Biochemist: The target is YjdB, an uncharacterized protein from Bacillus subtilis.

Its sequence: HEINSTPTEVKNISISPTHVIKIQDYNLPLKVGETYSVKNNSATRYWTDNQKVAEVDQNGLVTAKSKGKATITLFKGTAVFGKVYVTVY

The starting minibinder: SKEFDRIMKFAKNLLKEYGKTVSANSMKDFFREVVKEDLPDESPEEIKKRINIIEGVIEEEIKEIKQ

In silico complex, binder last:
Amino acid sequence: HEINSTPTEVKNISISPTHVIKIQDYNLPLKVGETYSVKNNSATRYWTDNQKVAEVDQNGLVTAKSKGKATITLFKGTAVFGKVYVTVY
Amino acid sequence: SKEFDRIMKFAKNLLKEYGKTVSANSMKDFFREVVKEDLPDESPEEIKKRINIIEGVIEEEIKEIKQ
């Protein structure tokens, strides 16, 4: 019936990975030593502005290194795709 | 090359936004990989030269911005 298919069909149609322009930025609290994946299939690059606090690898895995704040930027090519505001405690 | 000019423009834009607070090493590590990824047809010797150039620019511009 259309009730069950309407949300799912709209979601499947409107959220195809090839049509995602940006993600919503979000906050990410981590304890020192924790890891968290910010991987997104539409992102081509990951960058940390503060690698002493939080590192990120080429696959989007964030490692919390020391207490503080770091911003992880996801890029699609050279365009900002999203930001993750890491607080390491 | 046009590809390297685009990479340099990308670095300068990121420096404009983050240059006051970013660690030079964070920016250098990132652009070393961008150069390798975006210039796949250049020789290892050319890649090394490109990395030296962009790391030098990053180092110098961060010093100017934080002055």

All structures and binding changes here are computed predictions, not measurements.

The first variant combines Asn25Ser, Ser26Ala, Phe30Met and Val34Glu in the binder's second helix. Is that positive, negative or null for affinity?

Structural biologist: The original residues meet the target's Arg45, Trp47, Thr48, Gln51 and Phe75. Strongly negative, by prediction. No reliable binding arrangement emerges, so no single mutation can be blamed.

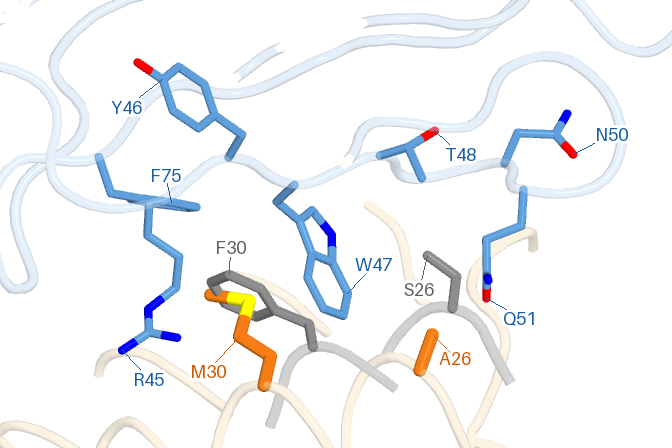
Phe30Met and Ser26Ala (old side chains gray, new orange) near target Arg45, Trp47 and Phe75 (blue). These views use one predicted model apiece and draw its polar contacts as dashes; the text goes by what most predictions agree on, which may be fewer bonds.

Biochemist: Does Glu37Tyr, in the same helix, impair binding?

Structural biologist: Glu37 forms a salt bridge with target Arg45. Predicted binding is left about intact. Tyrosine hydrogen-bonds to target Gln58 instead, perhaps an even trade, and the starting sequence remains the working design.

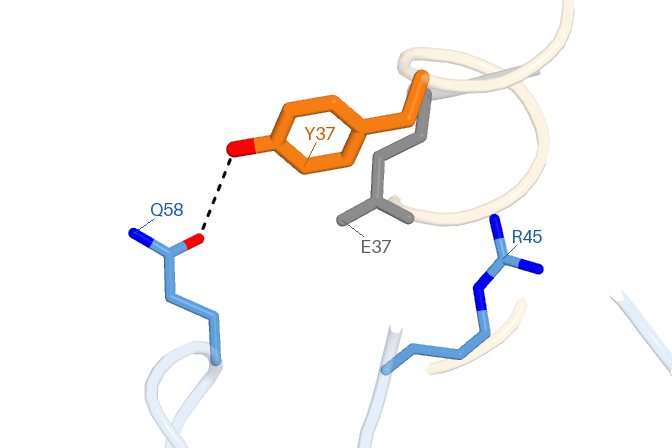
Glu37Tyr with target Arg45 and Gln58.

Biochemist: How does Thr21Arg, in the first helix, alter the interaction?

Structural biologist: Thr21 has no consistent partner on the target. The modelled interaction is diminished. Arginine gains a salt bridge to target Asp49, so the contacts don't explain the decline.

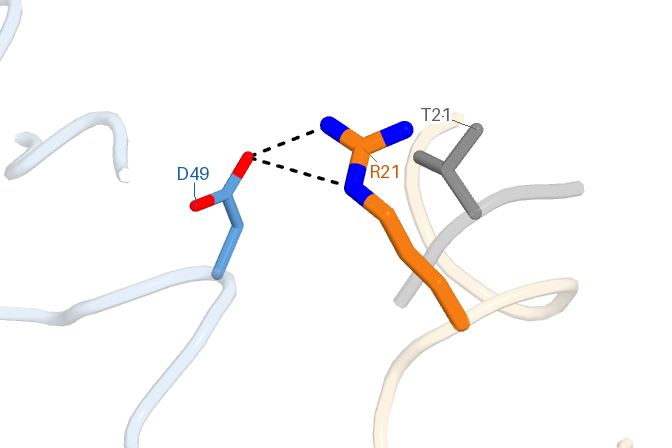
Thr21Arg beside target Asp49.

Biochemist: Could Glu33Arg, in the second helix, cost the binder some grip?

Structural biologist: Glu33 makes no lasting contact with the target. The predicted grip tightens, and the mutation enters the working design. Arginine only grazes target Tyr46, leaving the reason unclear.

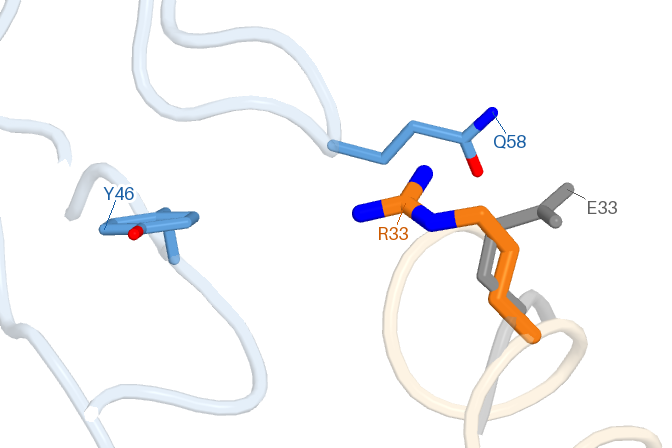
Glu33Arg near target Tyr46 and Gln58.

Biochemist: Does combining Met8Leu, Leu14Met, Tyr18His and Ser26Asn enhance affinity over the working design?

Structural biologist: Met8 lies off the interface. On the target, Leu14 meets Trp47, Tyr18 meets Trp47, Asp49 and Lys83, and Ser26 meets Gln51. Expected affinity is greatly diminished. The binder can't be placed with confidence, which obscures the cause.

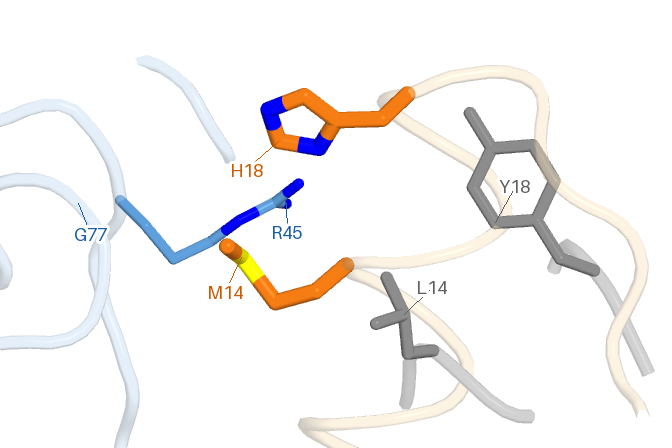
Tyr18His and Leu14Met with target Arg45 and Gly77, the old binder overlaid on the new pose.

Biochemist: Do Phe10Leu, Leu14Met, Tyr18Thr and Ser26Asn together sacrifice binding strength?

Structural biologist: Phe10 rests against target Phe75 and Thr78, and the others sit as just described. Yes, much predicted strength is sacrificed. Several contacts appear, but Thr18 lacks tyrosine's links to target Asp49 and Lys83, and binder Val22 leaves target Trp47. Threonine may be too short, though this variant doesn't isolate it.

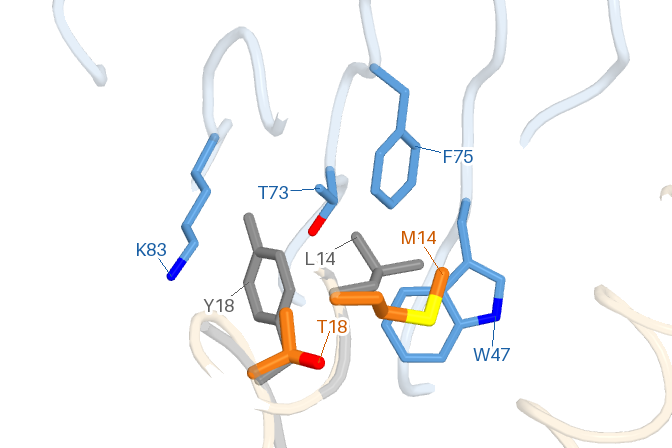
Tyr18Thr and Leu14Met near target Trp47, Phe75 and Lys83, the old binder overlaid on the new pose.

Biochemist: Rate Phe10Leu, Leu14Met, Thr21Arg and Val22Thr together: positive, negative or null?

Structural biologist: Val22, in the loop between these helices, lies against target Trp47 and Asp49, with the other three as before. Positive, by prediction, and all four are kept. Thr22 retains valine's packing and adds a hydrogen bond to target Asp49's backbone. Arg21 engages target Asp49 and Asn50, Met14 spans target Trp47 and Phe75, and Leu10 keeps phenylalanine's partners. Since Thr21Arg alone is unfavorable, Thr22's hydroxyl is a plausible contributor, but the credit belongs to the group.

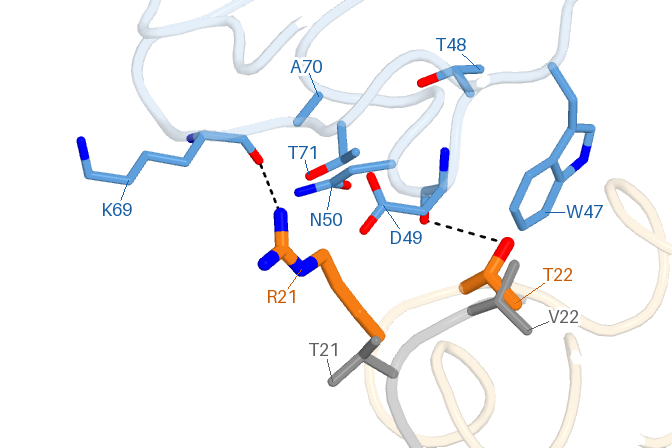
Val22Thr and Thr21Arg with target Trp47, Asp49 and Asn50.

Biochemist: Does Arg6Lys, early in the first helix, impair binding?

Structural biologist: Arg6 just brushes target Thr78. No, computed binding is essentially intact. Lysine offers the same charge and glancing contact, which probably explains it, although binder Arg33 loses contact with target Gln58. Arg6 stays.

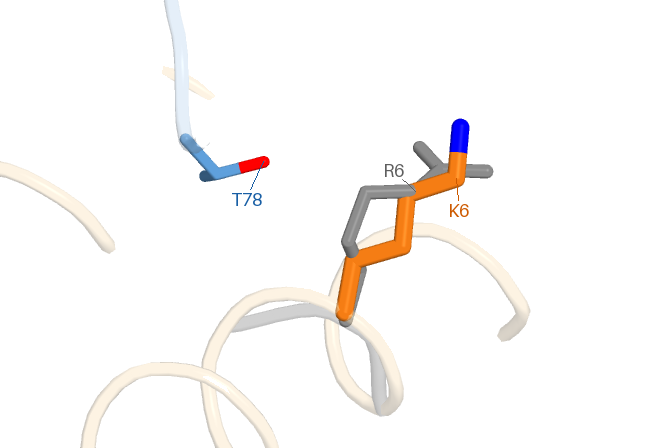
Arg6Lys beside target Thr78.

Biochemist: How does Tyr18His alone alter the interaction?

Structural biologist: Tyr18 leans on target Trp47 and Asp49 and hydrogen-bonds to Lys83. The predicted interaction is enhanced, so His18 joins the working design. It preserves those contacts, reaches target Thr71 and adds a hydrogen bond to Asp49. Its compact ring can both donate and accept hydrogen bonds, which likely suits a site between an acid and a lysine. The earlier combination containing it gives no sign of this benefit.

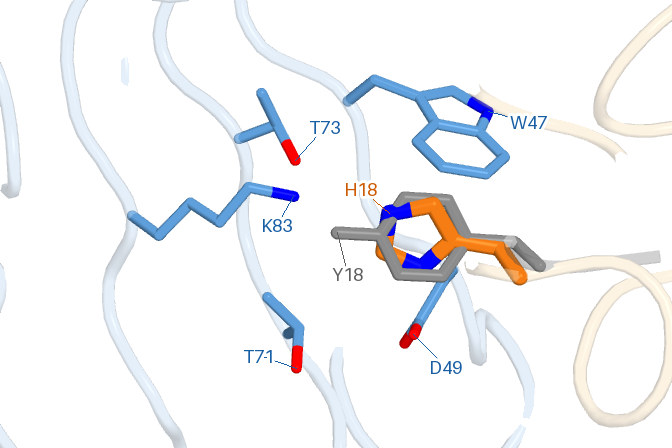
Tyr18His among target Trp47, Asp49, Thr71 and Lys83.

Biochemist: Could Met14Tyr loosen the grip?

Structural biologist: Met14 lies across target Trp47 and Phe75. Yes, the modelled grip loosens sharply. No dependable complex emerges; perhaps a bulky, rigid ring can't fit where leucine and methionine do.

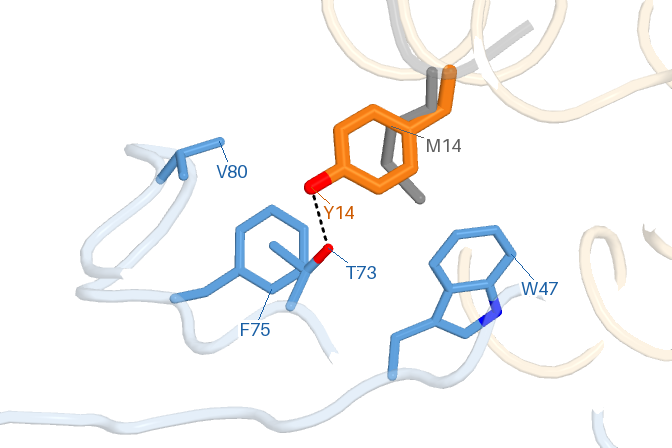
Met14Tyr near target Trp47, Thr73, Phe75 and Val80.

Biochemist: Does Arg21His show enhanced affinity over the working design?

Structural biologist: Arg21 forms a salt bridge with target Asp49 and touches Asn50 and Lys69. No, predicted affinity is diminished. Histidine hydrogen-bonds to Asp49 but misses Lys69, and binder Thr22 loses its backbone-to-backbone bond with Asp49. In this setting, arginine's reach and charge seem useful.

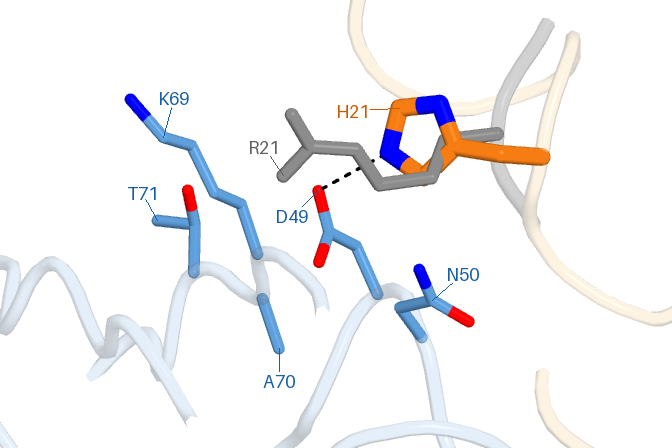
Arg21His with target Asp49, Asn50 and Lys69.

Biochemist: Does Val34Ser, in the second helix, sacrifice strength?

Structural biologist: Val34 nestles against target Arg45. Yes, computed strength drops. Serine hardly reaches that arginine, suggesting that valine's nonpolar bulk matters.

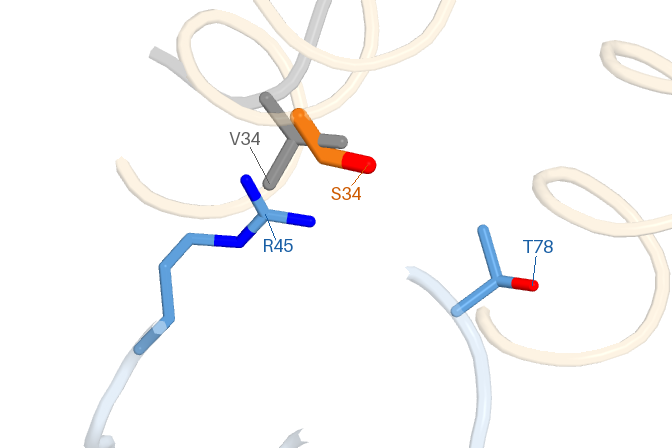
Val34Ser near target Arg45 and Thr78.

Biochemist: Is Thr22Arg positive, negative or null for affinity?

Structural biologist: Thr22 touches target Trp47 and hydrogen-bonds to Asp49's backbone. Strongly negative, the prediction says. Arginine bonds to target Thr48 and Gln51 instead, while binder Met14, Glu17 and His18 each lose an interaction. The long side chain probably shifts the binder on its site.

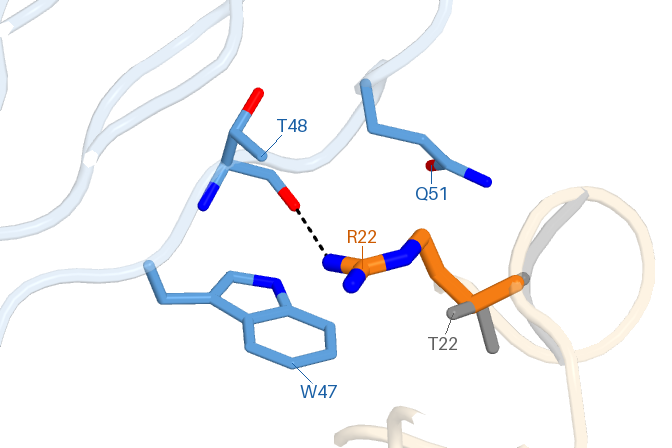
Thr22Arg with target Trp47, Thr48 and Gln51, the old binder overlaid on the new pose.

Biochemist: Does Val34Glu by itself impair binding?

Structural biologist: Valine's partner is again target Arg45. Yes, predicted binding is badly impaired. Glutamate forms a salt bridge with Arg45, but binder Asp38 loses its own, and binder Arg33 brings a like charge close to Arg45. The variant apparently gives up nonpolar packing merely to exchange one bridge for another.

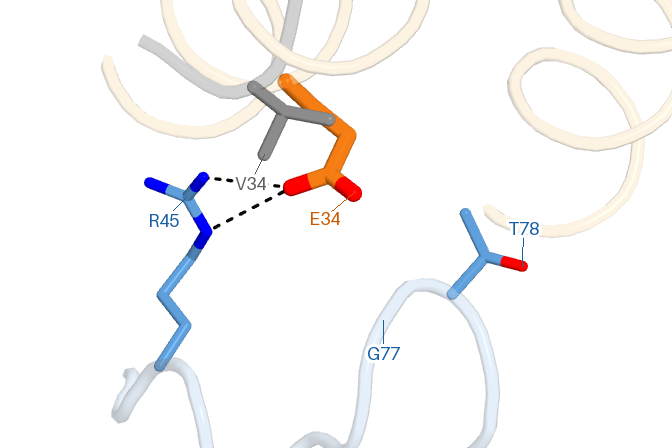
Val34Glu near target Arg45, Gly77 and Thr78.

Biochemist: What does His18Asn do to the interaction?

Structural biologist: His18 hydrogen-bonds to target Asp49 and Lys83 while touching Trp47 and Thr71. The modelled interaction is greatly diminished. Asparagine still meets Trp47 and Asp49 but makes neither bond, and binder Arg21 loses packing. Polarity seems insufficient without the ring's reach and shape.

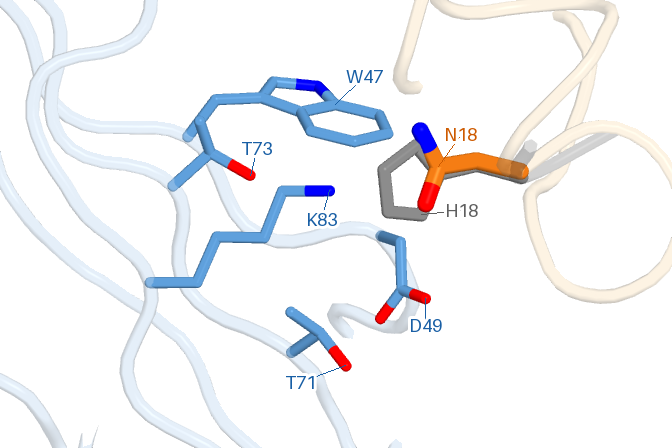
His18Asn among target Trp47, Asp49, Thr71 and Lys83.

Biochemist: Could Arg6Ile cost any grip?

Structural biologist: Arg6 only skims target Thr78. No, the expected grip stays about as before. Isoleucine settles against Thr78, but this peripheral position seems to matter little, and the mutation isn't kept.

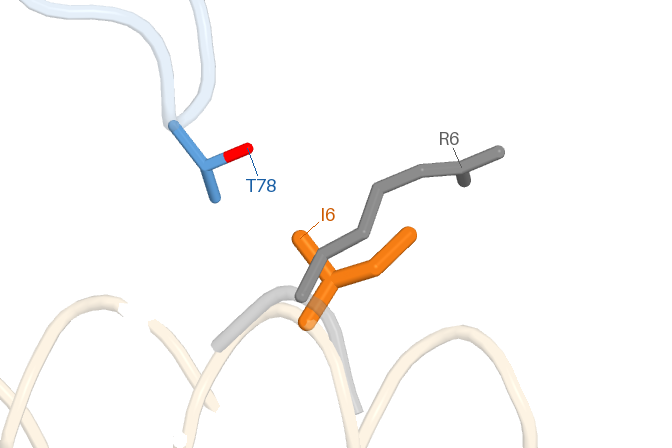
Arg6Ile beside target Thr78.

Biochemist: Which design comes out best overall?

Structural biologist: The one carrying Phe10Leu, Leu14Met, Tyr18His, Thr21Arg, Val22Thr and Glu33Arg. It is predicted to bind far better than the start, with a confidently modelled interface.

Its sequence: SKEFDRIMKLAKNMLKEHGKRTSANSMKDFFRRVVKEDLPDESPEEIKKRINIIEGVIEEEIKEIKQ

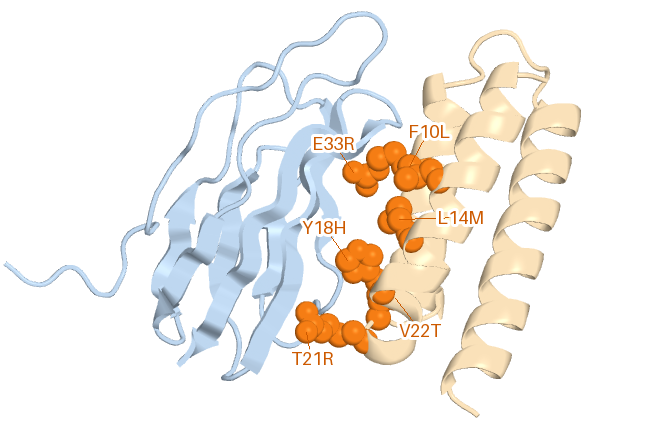
The final complex, with the target pale blue, the binder pale orange and side chains that differ from the start as orange spheres.

Biochemist: So what does this target want from a binder?

Structural biologist: The predictions favor covering Trp47 and Phe75, on the target's strands, with nonpolar side chains: the binder's Leu10, Met14, Met27 and Phe30. Beside that patch, they favor histidine at binder position 18, linking target Asp49 and Lys83, and a compact threonine at 22, bonding to Asp49's backbone. With those neighbors, arginine beats histidine at 21.

Binder Glu17 pairs with target Lys83, while target Arg45 meets the binder's nonpolar Val34 and acidic Glu37 and Asp38. Arginine is preferred to glutamate at binder position 33, whereas 6 and 37 tolerate the changes tried.

The predictions disfavor tyrosine at binder position 14, asparagine at 18, arginine at 22, and serine or glutamate at 34, even though that glutamate gains a salt bridge.